# Minibinder variants against a Bradyrhizobium gamma-glutamylcyclotransferase family protein

The target is a gamma-glutamylcyclotransferase family protein from Bradyrhizobium.

Target sequence: MRSMMHRVFVYGTLKSGLFNHRLLGGCEFFGGAVTVPTYKMIETGHKMIETGFPVILPDPEGKPLAGEIYTVDDETLARLDQLEREGSSYDRELIDVTLALAAGERLPTKAFIYVGREDRFGKAFARGPLYETVNERGELDWKVGA

Starting binder sequence: MTEQERQDAREDELDDLLLLFDNMAGQEEVLPYANPNSYRELRTALAILRELRRASAGDPALRRRISRLIRQTEALIRLYAARLRRQARQ

A model of the two together, with the target as the first chain:
Amino acid sequence: MRSMMHRVFVYGTLKSGLFNHRLLGGCEFFGGAVTVPTYKMIETGHKMIETGFPVILPDPEGKPLAGEIYTVDDETLARLDQLEREGSSYDRELIDVTLALAAGERLPTKAFIYVGREDRFGKAFARGPLYETVNERGELDWKVGA
Amino acid sequence: MTEQERQDAREDELDDLLLLFDNMAGQEEVLPYANPNSYRELRTALAILRELRRASAGDPALRRRISRLIRQTEALIRLYAARLRRQARQ
């Protein structure tokens, strides 16, 4: 049976150099990108736990996300669904994204993204604080230890 | 702050903490040993979870949720310990 290939946009611990990236270790890097939809973000954590995670929710008044797109097969997509607790903590959604090319060029495409569920994270977002670190283009850009 | 507001804040903080530990356990089940701090952090999480269970005596649903996370965390810690013992013998 042939495996389908999928584009997945990652913005958190799956990014290059971060600890979950190993799950994508055999996957082709498609490119750096920015989301067309806009989001708000929080960072989960605890003072005695060094490792935290970002979470996003859709927000028409939020910001686009900077991130990375990888091409993955069905097996890898299933493992990503498990990692993200798809259907429970996060939903996988197909969205418009733009490859962020040199000199400001942009190339539109589509990719899957993992978005937090309101029923799971809504109270945490209401409490805040929101993660608001942006890059030079004003895009949310999650950094470990920022 | 009113007593109700203090209680609501404690419940919200607890929910955030249980979400964090649930994510940690799920991550370790899918991609074990990716986080170099996992063994230490799982042991810290287990200690915190046990304290939270002791403090939840009047809330059976919460105690069941915490107990499930404790069992999951204990199982992960045992797997890490077994791996470390195998590595020490090599």

Every structure and binding outcome described here is computed rather than measured.

## The helices and their connecting loop

Binder Leu19 rests on target Phe121, binder Phe21 on target Ile49, and binder Leu31 on target Asn20, Arg22 and Leu23, while binder Ala34 only grazes the surface. Could you check whether Leu19Trp+Phe21Arg+Leu31Glu+Ala34Tyr gives the target a stronger predicted partner than the starting design?

Result: No, a far weaker one, with no reliable pose. Putting charges at hydrophobic contacts may contribute, but no mutation can be blamed individually. The start remains the working design.

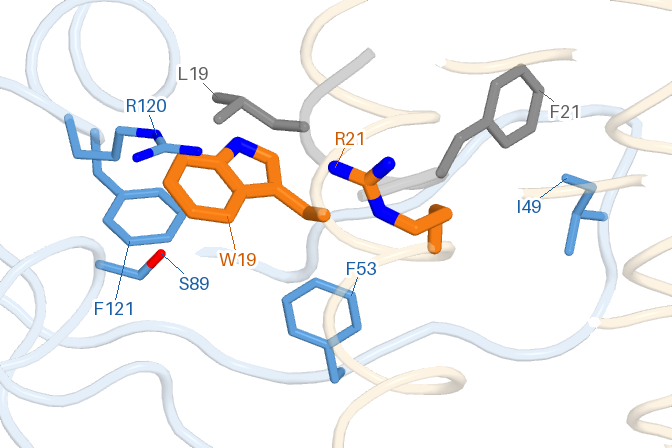
Leu19Trp and Phe21Arg near target Ile49, Phe53 and Phe121, with old side chains gray, new ones orange and target residues blue. Each close-up shows one of several predicted models, with close polar atoms joined by dashes; the text follows the consensus of the predictions, so the two can differ.

Arg40, in the binder's second helix, forms a salt bridge with target Glu50. Is Arg40Lys expected to increase affinity?

Result: No; little change is expected, and Arg40 stays. Lysine makes no lasting target contact, which suggests the bridge contributes little.

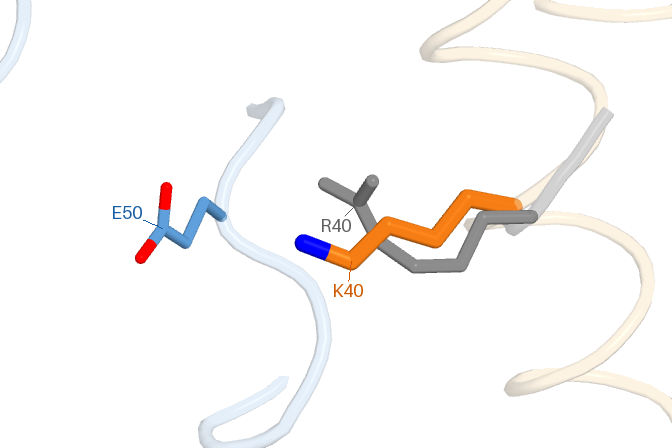
Arg40Lys beside target Glu50.

Asp16, in the binder's first helix, pairs with the positive charge of target Arg127. Does Asp16Lys hurt predicted binding?

Result: Yes, it hurts, and Asp16 stays. The variant cannot be placed with confidence, plausibly because an attraction to Arg127 becomes a repulsion.

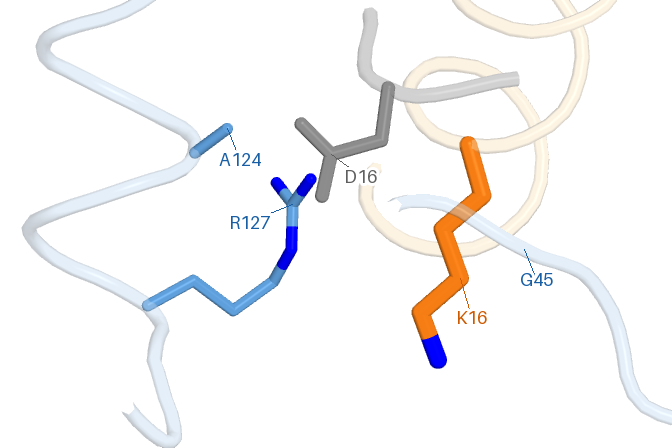
Asp16Lys with target Gly45, Ala124 and Arg127.

Farther along that helix, Gln27 lies against target Phe19, Asn20 and Leu83 and hydrogen-bonds to Asn20. Is Gln27Leu bad news for binding?

Result: Yes, predicted binding suffers badly, and Gln27 stays. No dependable pose emerges. Leucine branches earlier and lacks the amide, so it may fit this partly polar site poorly.

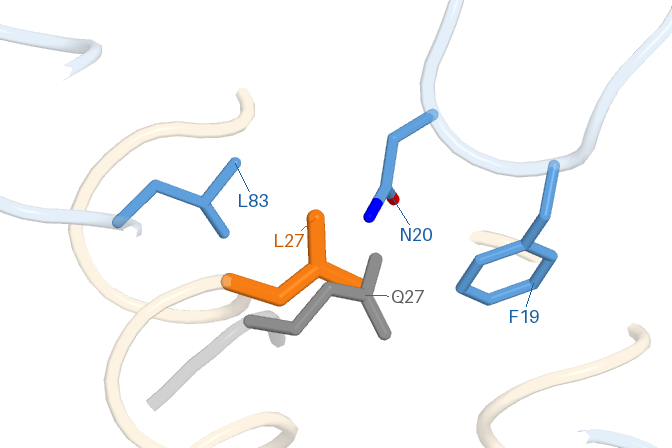
Gln27Leu among target Phe19, Asn20 and Leu83.

## Around the target's basic side chains

Leu18, in the binder's first helix, has no consistent target contact. What does Leu18Ser do to predicted affinity?

Result: It raises it, and Ser18 joins the working design. Serine hydrogen-bonds to target Arg120, and binder Leu31 gains contact with target Phe19. A small hydroxyl group probably suits the neighboring arginine better than a hydrocarbon does.

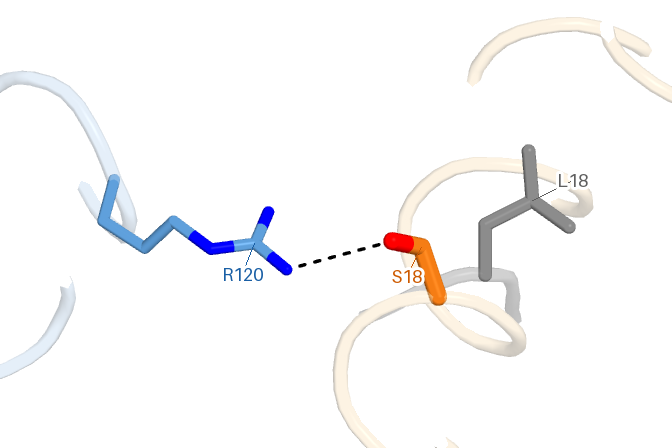
Leu18Ser beside target Arg120.

Tyr33, in the binder's loop, leans on target Arg22 and hydrogen-bonds to it. Would Tyr33Glu be considered an affinity-maturing change?

Result: Yes, it matures predicted affinity and is carried forward. Glutamate forms a salt bridge with Arg22, and binder Leu31 picks up contact with target Asn20. The complementary charge is the likely benefit.

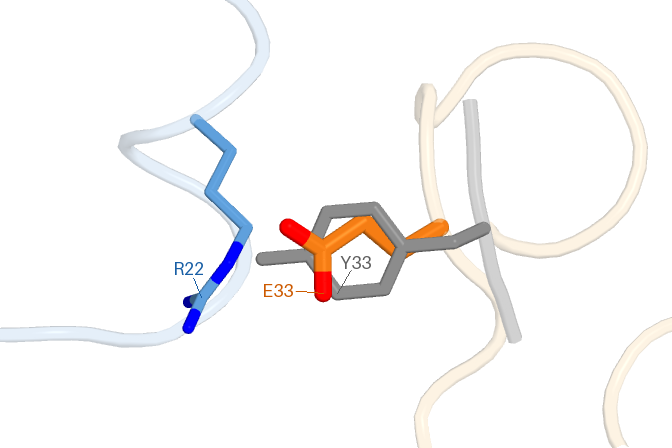
Tyr33Glu beside target Arg22.

On the binder's first helix, Asp12 and Asp16 pair with target Arg127, Asp15 pairs with target Lys123, and Ala25 brushes target Arg85. Could you check whether Asp12Gln+Asp15Glu+Asp16Lys+Ala25Trp gives the target a stronger partner than the working design?

Result: No, a far weaker one is predicted, and the set is dropped. Its pose is uncertain. Asp16Lys, already unfavorable alone, probably contributes, though the other mutations may add to the loss.

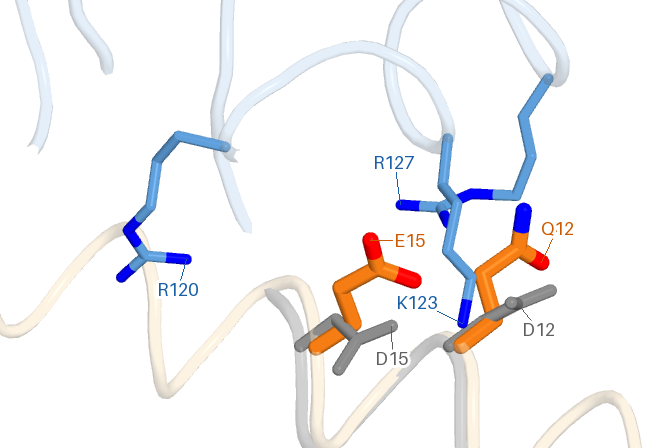
Asp15Glu and Asp12Gln, laid onto the earlier design's pose, with target Arg120, Lys123 and Arg127.

## Around target Phe19, Thr51 and Phe53

Asn35, in the binder's loop, sits against target Phe19. Is Asn35Thr expected to increase affinity?

Result: No; a large decrease is expected, and Asn35 stays. Threonine has no stable target contact. Binder Gln27 and Val30 lose packing against target Asn20 and Gln82, respectively, and binder Glu29 loses its bridge to target Arg85, although new contacts form at target Glu50 and Thr51. Branching next to the backbone may reshape the loop and disturb its neighbors.

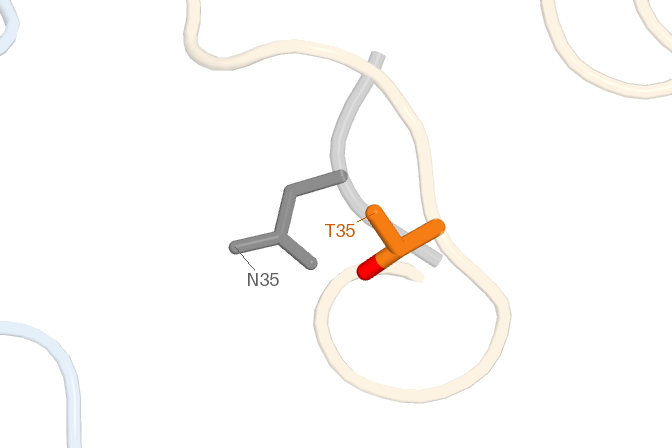
Asn35Thr, with the old binder laid onto the new pose and no target residue close enough to draw.

Asn37, in the binder's second helix, makes no persistent target contact. Does Asn37Gln hurt binding?

Result: No, predicted binding is essentially unchanged, and the variant is set aside. The longer amide hydrogen-bonds to target Thr51, but binder Glu41 loses a bond to the backbone of target Glu50, so the effects may cancel. Binder Gln27 also trades packing for a hydrogen bond at target Asn20.

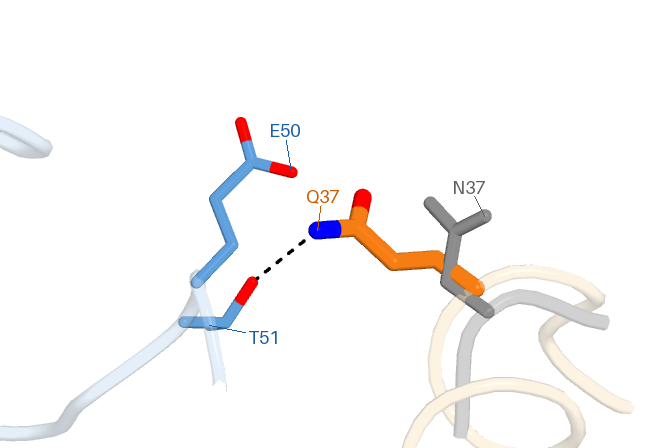
Asn37Gln near target Glu50 and Thr51.

Asn23, in the binder's first helix, touches target Phe53. Is Asn23His bad news for binding?

Result: No, the prediction is neutral news, and the working design stands. Histidine keeps that contact and reaches target Thr13, while binder Gln27 gains a hydrogen bond to target Asn20. These additions apparently count for little.

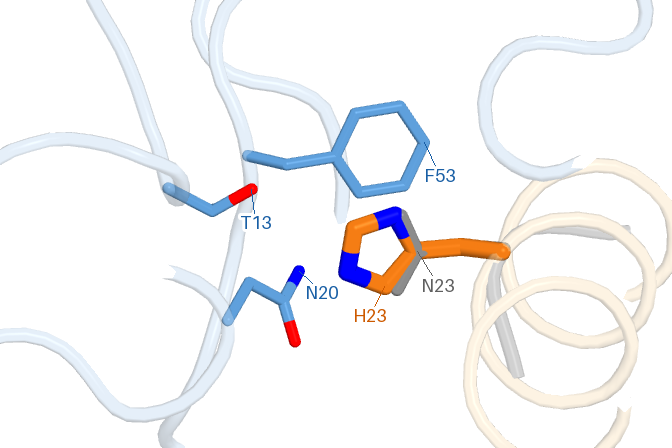
Asn23His with target Thr13, Asn20 and Phe53.

Binder Glu29 hydrogen-bonds to target Gln82 and pairs with target Arg85, while binder Ala34 skims target Phe19. Binder Asn23 still touches target Phe53, and binder Asn37 has no regular partner. What does Asn23His+Glu29Ala+Ala34Val+Asn37Gln do to predicted affinity?

Result: It raises it, and all four mutations enter the working design. His23 contacts Phe53 and Gln37 bonds to target Thr51, while Ala29 and Val34 only graze the target. Binder Asp22 now packs and pairs with Arg85, and binder Val30 reaches target Arg79. Since Asn23His and Asn37Gln are each neutral alone, the gain may come from the other two mutations or from the combination.

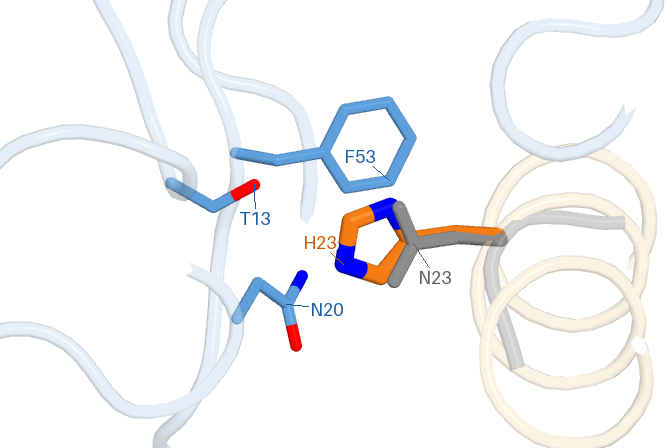
Asn23His in the combined variant, with target Thr13, Asn20 and Phe53.

## The first helix and the contacts around it

Binder Leu19 lies on target Arg120 and Phe121, and binder Glu41 lies on target Ile49 and Thr51, hydrogen-bonding to the latter. Binder Val34 brushes target Phe19, while Leu62, in the binder's third helix, has no lasting contact. Would Leu19Asp+Val34Ala+Glu41Asp+Leu62Asn be considered an affinity-maturing change?

Result: No, it sharply erodes predicted affinity and is dropped. Without a trustworthy pose, the cause is open. Asp19 may suit the aromatic surface poorly, Asp41 may fall short of Thr51, or Asn62 may destabilize the binder's fold.

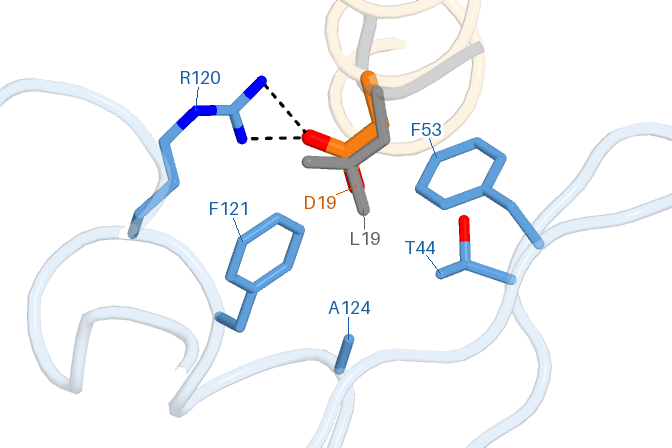
Leu19Asp near target Phe53, Arg120 and Phe121.

With binder Leu19 still against target Arg120 and Phe121, could you check whether Leu19Val gives the target a stronger partner?

Result: No, an equivalent one is predicted, and Leu19 stays. Valine touches target Phe53 and Phe121, while binder Glu33 loses its packing against target Arg22. The smaller hydrophobic side chain seems to find comparable support.

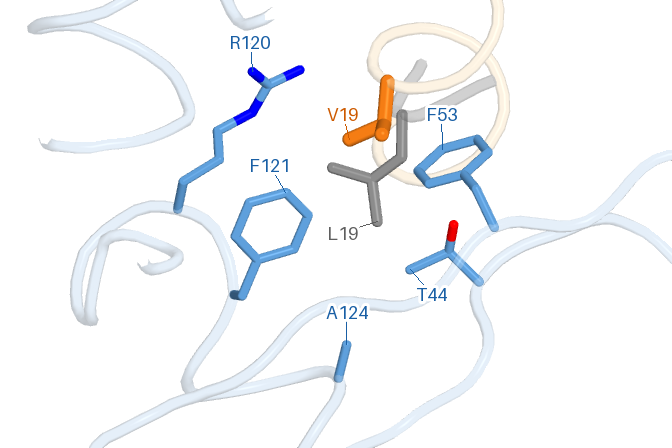
Leu19Val near target Phe53, Arg120 and Phe121.

Binder Gln27 and Glu33 rest against target Asn20 and Arg22, respectively, while binder Ala34's replacement, Val34, grazes target Phe19 and binder Ala45 grazes target Ile49. Is Gln27Thr+Glu33Arg+Val34Ala+Ala45Met expected to increase affinity?

Result: No; a large decrease is expected, and none is kept. No clear binding arrangement emerges. Losing Gln27 and placing a positive charge beside Arg22 are plausible causes, but this variant isolates neither.

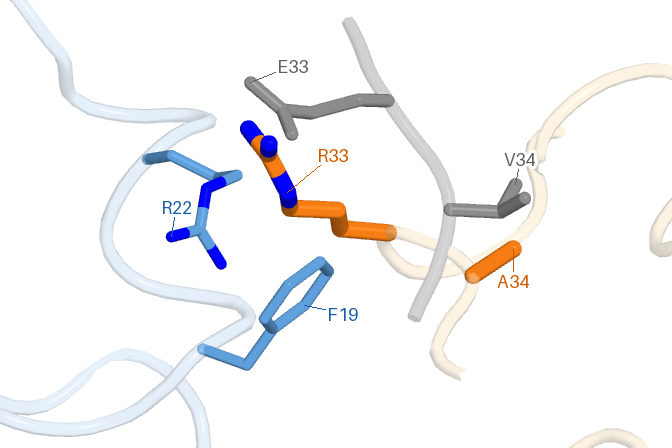
Glu33Arg and Val34Ala, laid onto the earlier design's pose, with target Phe19 and Arg22.

Binder Glu13 hydrogen-bonds to target His46, and binder Glu33 touches target Arg22. Binder Asp16 pairs with target Arg127, and binder Asp22 with target Arg85 and Arg120. Does Glu13Lys+Asp16Tyr+Asp22Leu+Glu33Val hurt binding?

Result: Yes, it hurts predicted binding and is dropped. Lys13 still touches His46, and Tyr16 lies across target Thr44, Gly45, His46, Ile49 and Phe53, bonding to the backbone of target Thr51. Leu22 and Val33 make only glancing contact, and binder Ser18 and Leu19 let go of Arg120. The added packing apparently cannot make up for the lost salt bridges and hydrogen bonds.

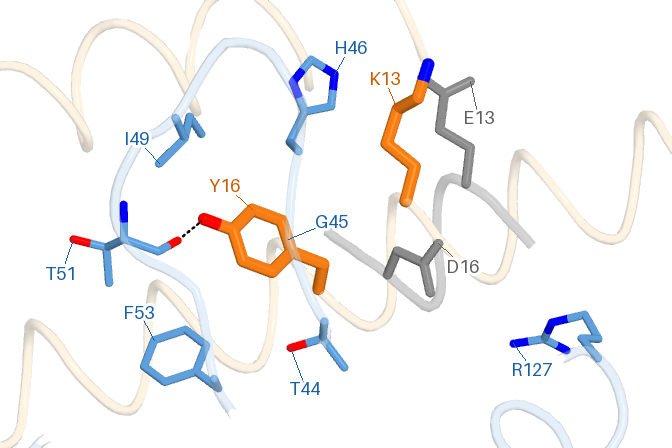
Asp16Tyr and Glu13Lys with target His46, Ile49, Thr51, Phe53 and Arg127.

Binder Leu19 contacts both charged Arg120 and aromatic Phe121 on the target. Is Leu19Lys bad news for binding?

Result: No, it is neutral news in the prediction, and Leu19 stays. Lysine keeps both contacts and hydrogen-bonds to the Arg120 backbone. Its hydrocarbon stem probably stands in for leucine, and the new bond may offset the nearby like charge.

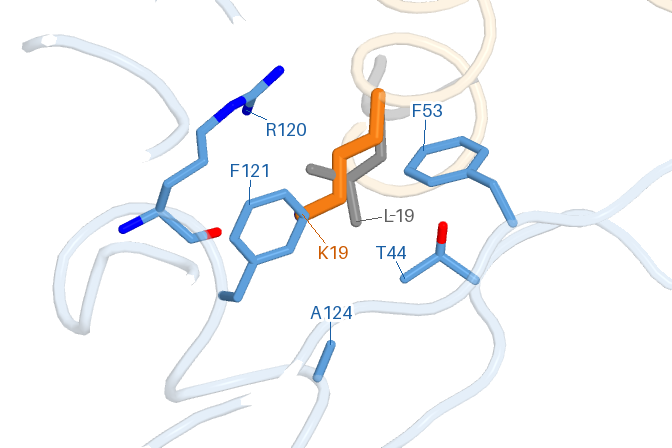
Leu19Lys near target Phe53, Arg120 and Phe121.

Binder Asp12 lies against target Arg127 and forms a salt bridge with it. What does Asp12Ala do to affinity?

Result: Nothing meaningful; predicted affinity holds steady, and Asp12 stays. Alanine still touches Arg127. Binder Asp15 gains a bridge to target Arg120, which, with added contacts from binder His23 and Gln27, may compensate for the lost pairing.

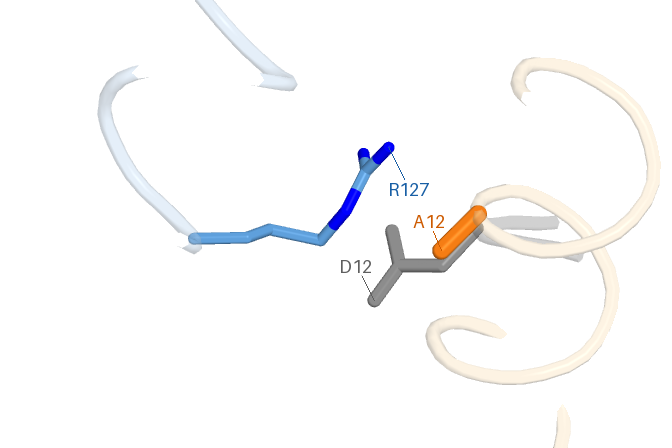
Asp12Ala beside target Arg127.

## The whole interface

The best design overall carries Leu18Ser+Asn23His+Glu29Ala+Tyr33Glu+Ala34Val+Asn37Gln. It is predicted to bind far better than the start, with a confidently modelled interface.

Final binder sequence: MTEQERQDAREDELDDLSLLFDHMAGQEAVLPEVNPQSYRELRTALAILRELRRASAGDPALRRRISRLIRQTEALIRLYAARLRRQARQ

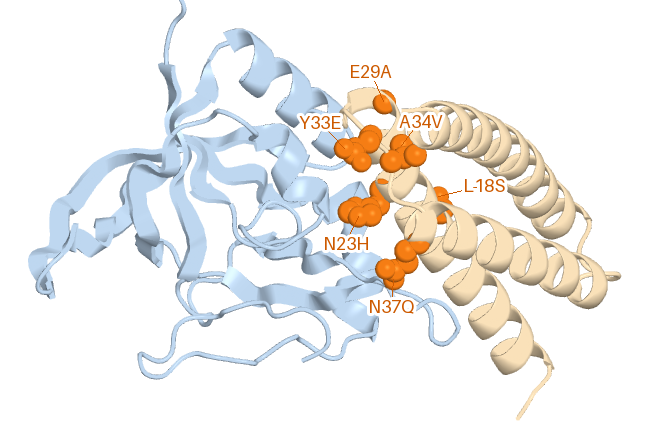
The final complex, with the target pale blue, the binder pale orange and side chains that differ from the start as orange spheres.

The predictions favor an acidic first helix facing the target's basic residues. The clearest case is binder Asp16 opposite target Arg127. Binder Asp15 and Asp22 also form salt bridges but are never changed alone, and the bridges from binder Asp12 and Arg40 appear dispensable. Serine is preferred to leucine at binder position 18, beside target Arg120.

Around target Phe19, Asn20 and Arg22, the predictions favor the amides of binder Gln27 and Asn35, and glutamate over tyrosine at binder position 33, although its salt bridge does not persist in the final model. Binder Leu20, Val30 and Leu31 supply hydrophobic packing, and binder Glu41 hydrogen-bonds to target Thr51. Binder position 19 accepts leucine, valine or lysine, each offering hydrocarbon to target Phe121. Binder His23, Ala29, Val34 and Gln37 are supported as a set.

The predictions argue against Asp16Lys, Gln27Leu and Asn35Thr individually, and against replacing several of the binder's acidic contacts at once, even when new packing forms.